Scientist: The target is a VbhA family antitoxin from Burkholderiaceae: MAKKLNSTERQRELRERFRQADAISRLEGYEPDDFEEAQKERLIVGEITAEEFIAIMAAYAREGALGRMR

The starting design is a nanobody, numbered sequentially along its chain: QVQLVETGGGLVQTGGSLRLSCKASGRTFSTSWMGWFRQAPGKERDFVAKISRLGSPITYADSVKGRFTISRDNASNMVYLLMNNLKPEDTAVYYCAAAYRFYFLDDIEKEFDYWGQGTQVTVSS

Structure prediction before any mutation:
């Protein structure tokens, strides 16, 4: 069964929020990598929830942040 | 790992002012969004203010807009909350919080990964 994913309006809203977040991050010297871009697309289409997206990215950042903090 | 320690809480009269400080330890402070939240007895924790890695943009909860000012000093790893014109309804434990990334999703609190122990602010009539 194809699940009813996010509406076109919701997808446009989420893309705009990510555009804003990425613009701020680029000014701060950060570029999203392919992993982050893939998770954003999953959230945008509704494959994962916002809570799942945040948890995935928090875990991913902890792995990278620990390495970079060394 | 980021550790956050709030200071500056206390008892103040209605109309008074207080400045909270949050000392962040760890190498990720300058790469973190910082925020303040508060929790009154018997209530859920509420968003107060957040500030980006470089100090702009800043967002305030409507209930504190115009009275509270968030700021940060990345050289000293400090974030501040200046609270003016305090009211009894501002009485709460105030928490400092940090997030490596902020995505502007619907639930602001869930985007923050690290939390301080809190500092009590009591505003008397």
């Amino acid at each position: 069964m194809a699940k009813k994913l996010n509406s076109t309006e919701r997808q446009r809203e989420l893309r705009e929020r990510f555009r804003q977040a990425d613009a701020i991050s680029r000014l701060e010297g950060y570029e999203p990598d392919d992993f982050e871009e893939a998770q954003k697309e999953r959230l945008i289409v509704g494959e994962i929830t916002a809570e799942e997206f945040i948890a995935i990215m928090a875990a991913y950042a902890r792995e990278g942040a620990l390495g970079r903090m060394r | 790992q980021v550790q956050l320690v709030e200071t500056g809480g206390g008892l103040v009269q209605t109309g008074g002012s207080l400045r909270l400080s949050c000392k962040a330890s760890g190498r990720t402070f300058s790469t973190s969004w910082m925020g303040w939240f508060r929790q009154a007895p018997g209530k859920e924790r509420d968003f107060v203010a957040k500030i980006s890695r470089l100090g702009s943009p800043i967002t305030y909860a409507d209930s504190v807009k115009g009275r509270f000012t968030i700021s940060r000093d990345n050289a000293s790893n400090m974030v501040y909350l200046l609270m003016n014109n305090l009211k009894p309804e501002d009485t709460a434990v105030y928490y400092c919080a940090a997030a490596y990334r902020f995505y502007f999703l619907d639930d602001i609190e869930k985007e923050f990964d690290y939390w301080g122990q809190g500092t009590q602010v009591t505003v008397s009539s």

How does it sit?

Colleague: All structures and binding effects here are inferred by computation, not observed. The binder's CDR3 lies against a largely helical surface, touching hydrophobic target residues such as Phe18, Phe53 and Ile54 and charged ones such as Arg17 and Glu36. Its CDR2 meets target Ile24 and Glu28.

Scientist: Binder Tyr103 packs against target Phe18, Glu36, Phe53 and Met57, and hydrogen-bonds to Glu36. What does Y103N do?

Colleague: It comes out far behind in the prediction, with no reliable pose. Asparagine is probably too small and polar to replace the ring.

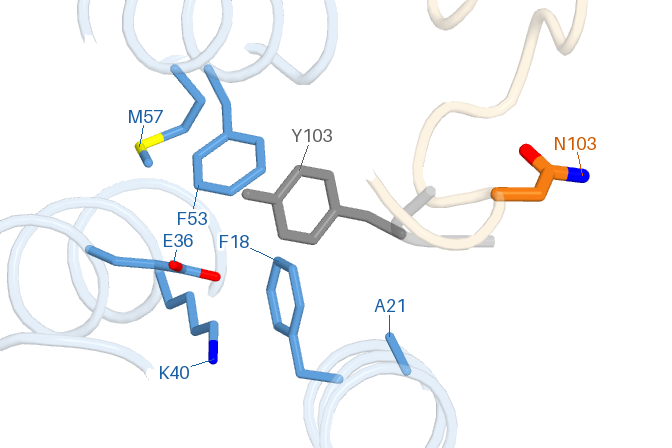
Y103N overlaid on the starting pose near target Phe18, Glu36 and Phe53, with the old side chain gray, the new one orange and target residues blue. Each close-up shows one of several predicted models, with close polar atoms joined by dashes; only those that persist from model to model count as bonds in the text.

Scientist: And Y103K, putting lysine among those same neighbors?

Colleague: Predicted affinity is much lower, and the placement is uncertain. Lysine could in principle pair with target Glu36, but its charge likely suits the hydrophobic neighbors poorly.

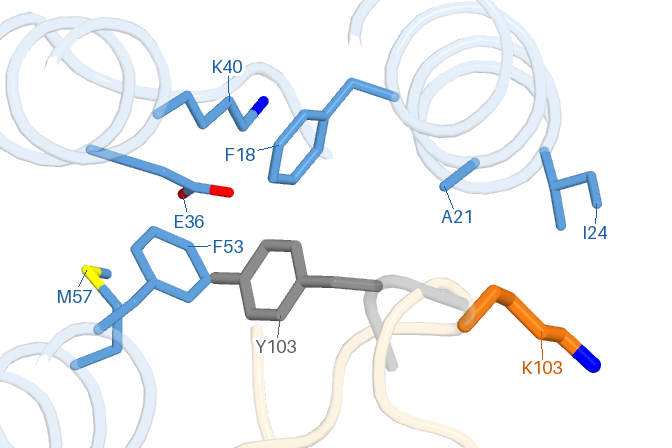
Y103K near target Phe18, Glu36 and Phe53.

Scientist: Y103L swaps that ring for an aliphatic side chain.

Colleague: The modelled interaction gets much weaker, again without a dependable pose. Hydrophobicity alone seems insufficient; size and flatness may matter too.

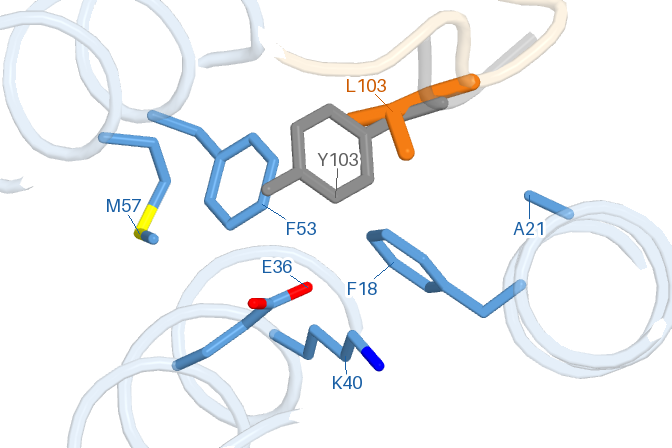
Y103L near target Phe18, Phe53 and Met57.

Scientist: What about R53N+D113M? Binder Arg53 holds target Glu28 by a salt bridge, packing and a backbone hydrogen bond, while Asp113 only grazes target Ala58.

Colleague: The mutant is about level in the prediction, so the start remains the working design. Asn53 hydrogen-bonds to and packs against Glu28, and Met113 rests on Ala58. The salt bridge may be dispensable, or the two effects may cancel.

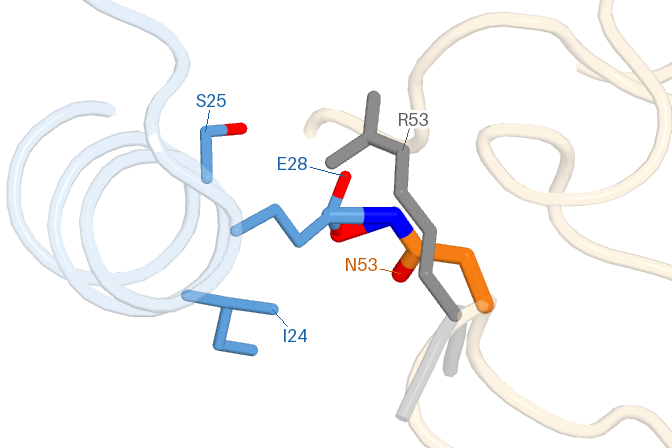
R53N near target Ile24, Ser25 and Glu28.

Scientist: Binder Phe104 covers target Ala21 and Ile24, and its backbone hydrogen-bonds to Arg17. How does F104V fare?

Colleague: It is inferior by the score and has no trustworthy pose. A short, branched valine probably cannot cover the same stretch of helix.

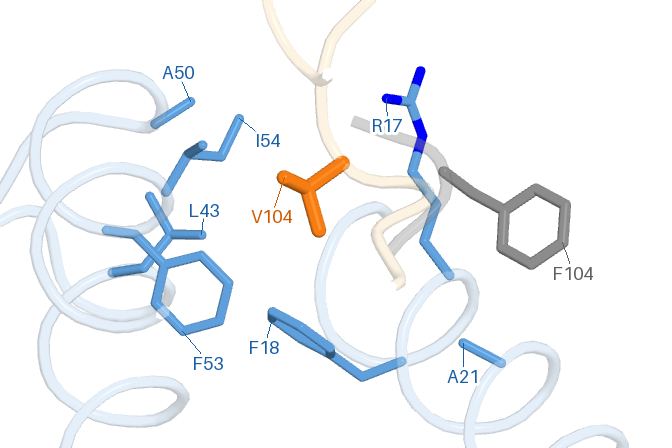
F104V near target Arg17, Phe18 and Ala21.

Scientist: D106F replaces the binder aspartate that forms salt bridges with target Arg10 and Arg17.

Colleague: That is expected to reduce affinity, and the binding mode is unresolved. Losing the countercharge for two arginines is the likely cost.

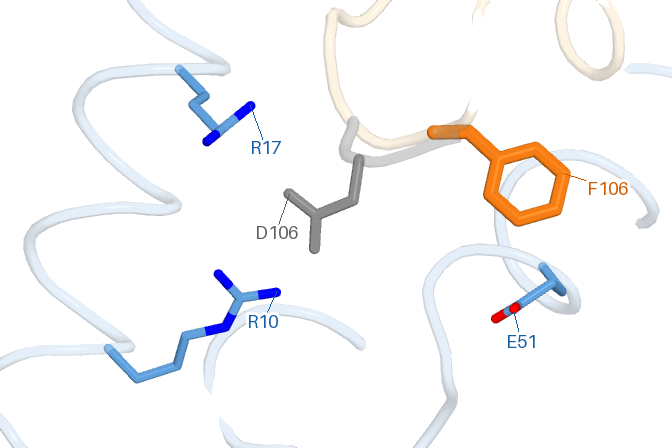
D106F near target Arg10 and Arg17.

Scientist: What about Y103D, at the ring between target Phe18, Glu36, Phe53 and Met57?

Colleague: It falls far behind in the prediction, with no convincing placement. Aspartate would remove the ring and put a negative charge near Glu36.

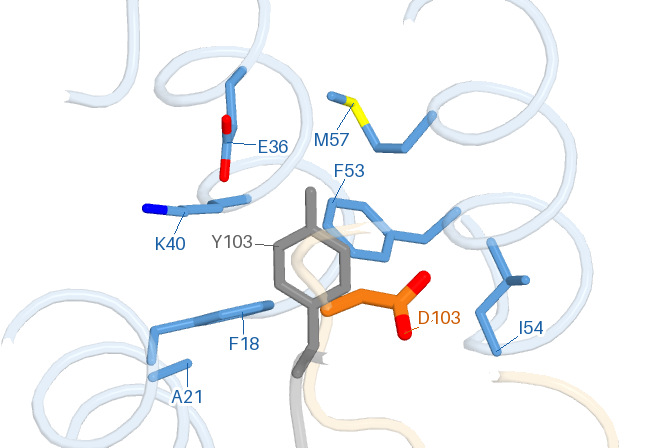
Y103D overlaid on the starting pose near target Phe18, Glu36 and Phe53.

Scientist: Take P57K+F104Y. Binder Pro57 touches target Ile24, and Phe104 meets Arg17, Ala21 and Ile24.

Colleague: Predicted affinity is higher, and this becomes the working design. Lys57 still touches Ile24, while Tyr104 keeps the backbone bond and packs on Arg17, Gln20 and Ala21. Binder Ser52, Arg53 and Gly55 gain hydrogen bonds to target Glu28, although Arg53 loses its salt bridge and Lys110 its packing on target Glu51. The added hydrogen bonds may help, but neither mutation can be credited alone.

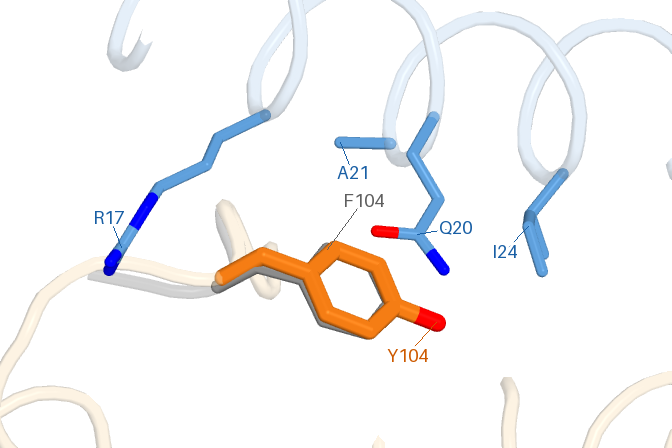
F104Y near target Arg17, Gln20, Ala21 and Ile24.

Scientist: Here binder Leu105 packs against target Phe18, Leu43, Phe53 and Ile54, with a backbone bond to Arg17. What does L105Q do?

Colleague: The mutant is far inferior by the score and cannot be placed reliably. A polar amide presumably fits badly in that hydrophobic cluster.

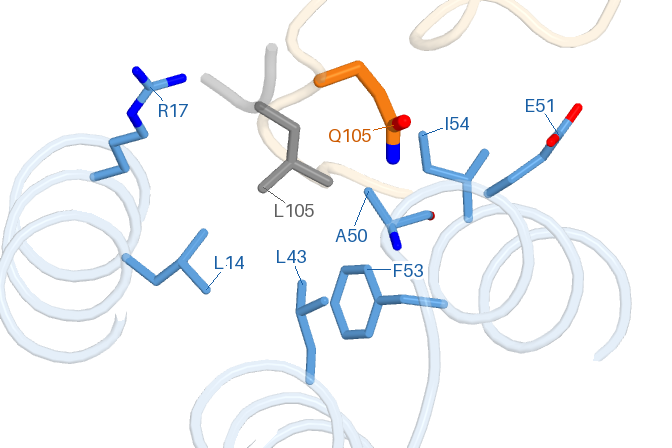
L105Q overlaid on the working design's pose near target Leu43, Phe53 and Ile54.

Scientist: And S52M? Binder Ser52 hydrogen-bonds to target Glu28.

Colleague: The modelled interaction gets much stronger, so the mutation joins the working design. Met52 packs on Ile24 and Glu28, suggesting that nonpolar coverage is worth more here than the serine's bond. Binder Trp33 leaves Ile24, Arg53 loses some contact with Glu28, and Arg27 gains packing on target Met69.

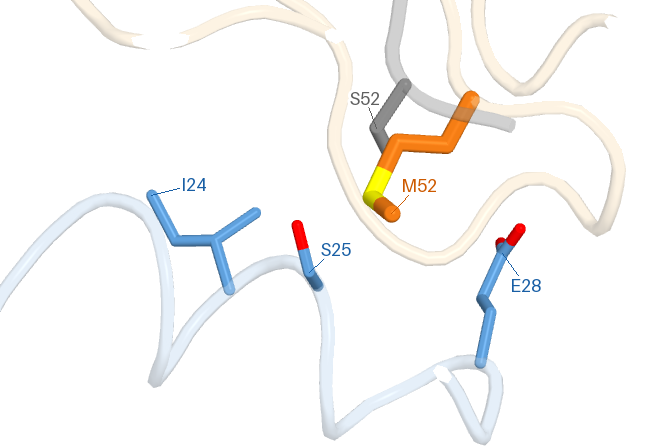
S52M near target Ile24, Ser25 and Glu28.

Scientist: Binder Tyr103 still packs on target Phe18, Glu36, Phe53 and Met57. How about Y103M?

Colleague: It is expected to reduce affinity sharply. Met103 reaches only the two phenylalanines, and a salt bridge gained between binder Arg101 and Glu36 does not compensate. A flexible chain apparently fills this site less well than a ring.

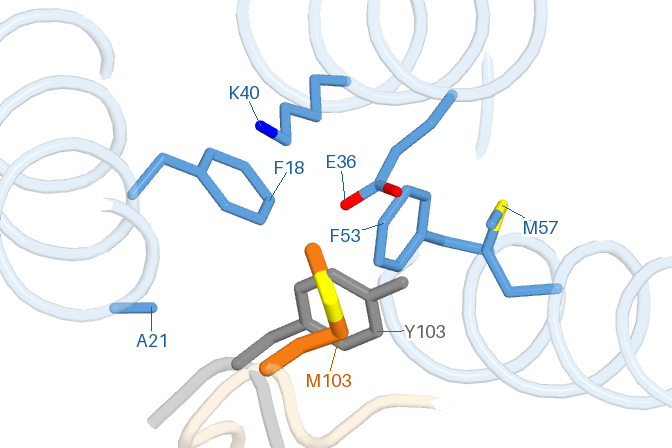
Y103M near target Phe18, Glu36, Phe53 and Met57.

Scientist: L105E changes the binder leucine now resting on target Leu43, Phe53 and Ile54.

Colleague: Predicted affinity is far lower. Glu105 makes no lasting contact, and binder Tyr104 loses its backbone bond to target Arg17 and its packing on Ala21 and Ile24. A charge in this hydrophobic patch seems to unsettle the adjoining loop.

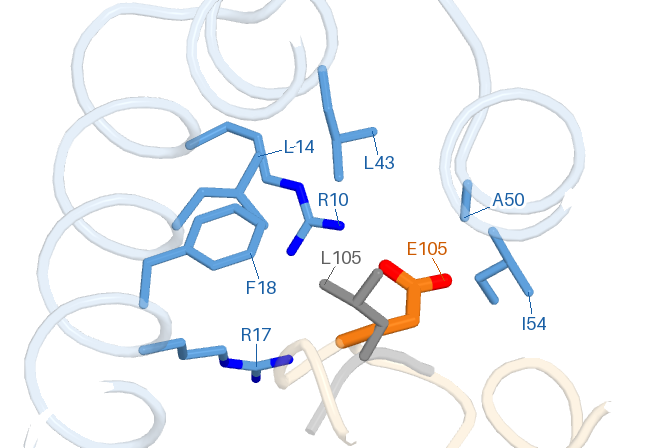
L105E near target Phe18, Leu43 and Ile54.

Scientist: What does L105Q do at that same patch with Met52 present?

Colleague: It too comes out far behind in the prediction. Gln105 retains only Ile54. Binder Arg101 gains polar contacts with target Asp22, Ser25 and Glu36, but these apparently cannot replace leucine's packing.

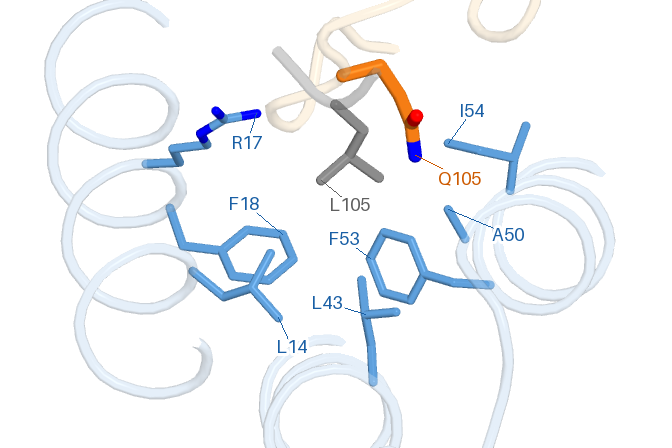
L105Q near target Leu43, Phe53 and Ile54.

Scientist: The backbone of binder Gly55 hydrogen-bonds to target Glu28. What happens with G55T?

Colleague: The modelled interaction gets much weaker. Thr55 touches target Leu27 but lacks that bond, and binder Ser56 loses its hold on Leu27 and Glu28. The turn may need a backbone shape that glycine adopts more easily.

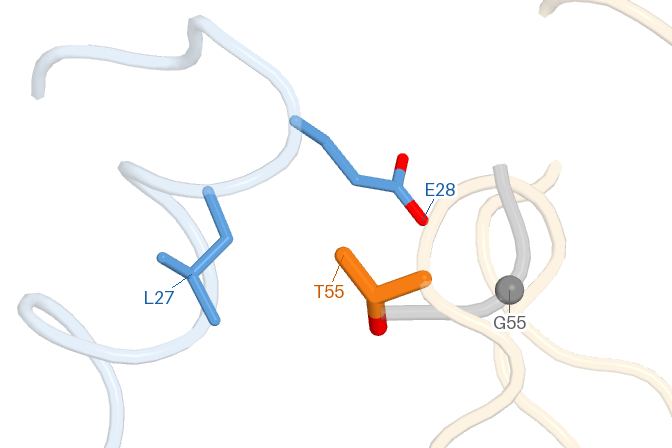
G55T near target Leu27 and Glu28.

Scientist: Consider Y104I+E111W. Binder Tyr104 bonds to target Arg17 through its backbone and covers Ala21 and Ile24, while Glu111 packs on Ile54.

Colleague: The pair is far inferior by the score, with no credible pose. Losing the ring would echo F104V, but the bulky tryptophan could also be responsible.

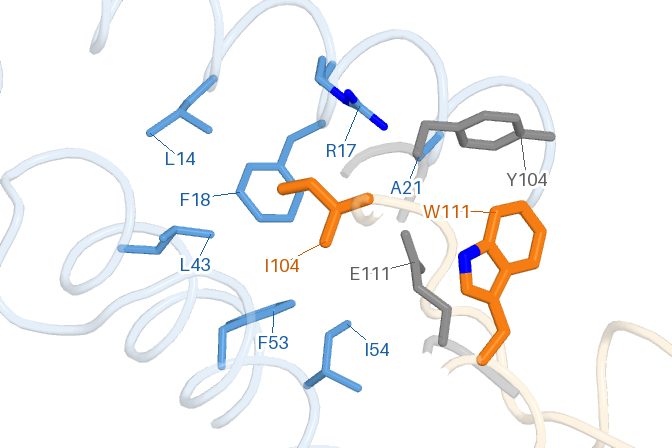
Y104I+E111W near target Arg17, Ala21 and Ile54.

Scientist: And R27W, in CDR1? Binder Arg27 hydrogen-bonds to the backbone of target Ala65 and Leu66, and packs on both and on Met69.

Colleague: That is expected to reduce affinity. Trp27 finds no stable contact, although binder Trp33 regains target Ile24 and Leu105 its backbone bond to Arg17. Arginine's reach and hydrogen-bond donors probably suit the carbonyls at this helix end.

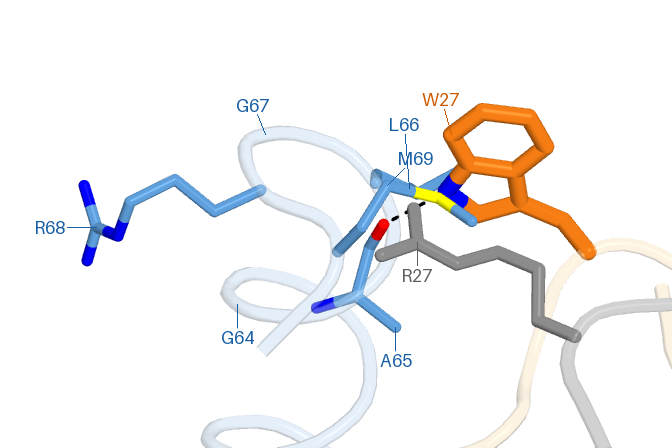
R27W near target Ala65, Leu66 and Met69.

Scientist: Y100F+Y103F removes two hydroxyls. Binder Tyr100 touches target Ala58, Ala61 and Arg62, and Tyr103 touches Phe18, Glu36, Phe53 and Met57.

Colleague: The mutant comes out behind in the prediction. Phe103 keeps all four neighbors, but Phe100 loses Ala58. Binder Asp106 loses its salt bridge to target Arg10, while Arg101 gains polar contacts. Either hydroxyl could matter; the contacts do not settle which.

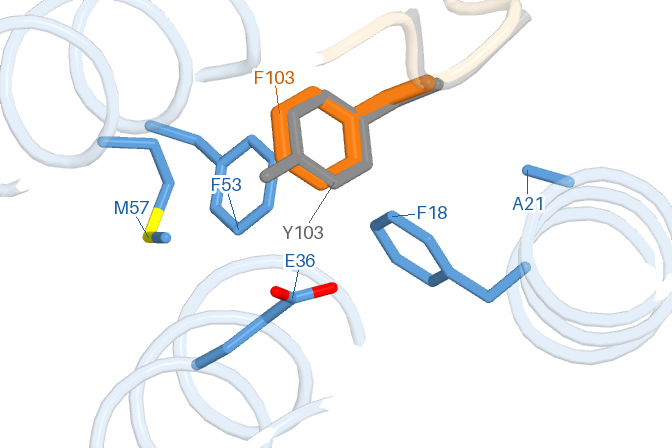
Y103F near target Phe18, Glu36, Phe53 and Met57.

Scientist: Which design is best overall?

Colleague: The one carrying S52M+P57K+F104Y, which is far ahead of the start in the prediction and has a confidently modelled interface: QVQLVETGGGLVQTGGSLRLSCKASGRTFSTSWMGWFRQAPGKERDFVAKIMRLGSKITYADSVKGRFTISRDNASNMVYLLMNNLKPEDTAVYYCAAAYRFYYLDDIEKEFDYWGQGTQVTVSS

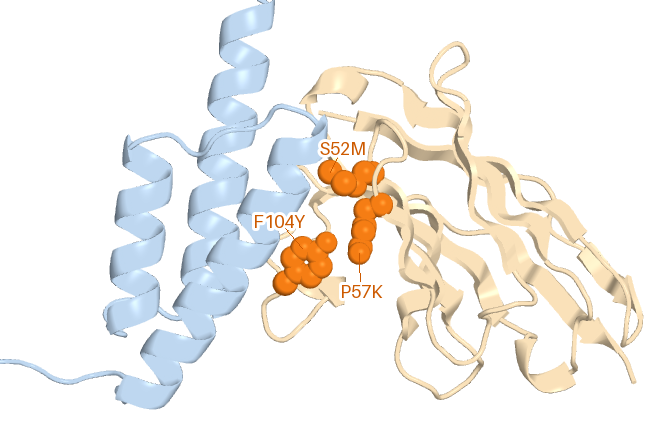
The final complex, with the target pale blue, the binder pale orange and side chains that differ from the start as orange spheres.

Scientist: So what does this target want from a binder?

Colleague: The predictions favor a hydrophobic CDR3 core: tyrosine at 103 against target Phe18, Phe53 and Met57, an aromatic ring at 104 over Ala21 and Ile24, and leucine at 105 against Leu43, Phe53 and Ile54. Beside it, they favor binder Asp106 facing target Arg10 and Arg17. In CDR2 they favor methionine at 52 over target Ile24 and glycine at 55, in a turn that hydrogen-bonds to Glu28. In CDR1, they favor arginine at 27 reaching the target backbone at Ala65 and Leu66.

On the binder, they argue against nonaromatic residues at 103, short branched ones at 104, polar or charged ones at 105, threonine at 55, trading the charges at 27 or 106 for rings, and removing the hydroxyls at 100 and 103 together.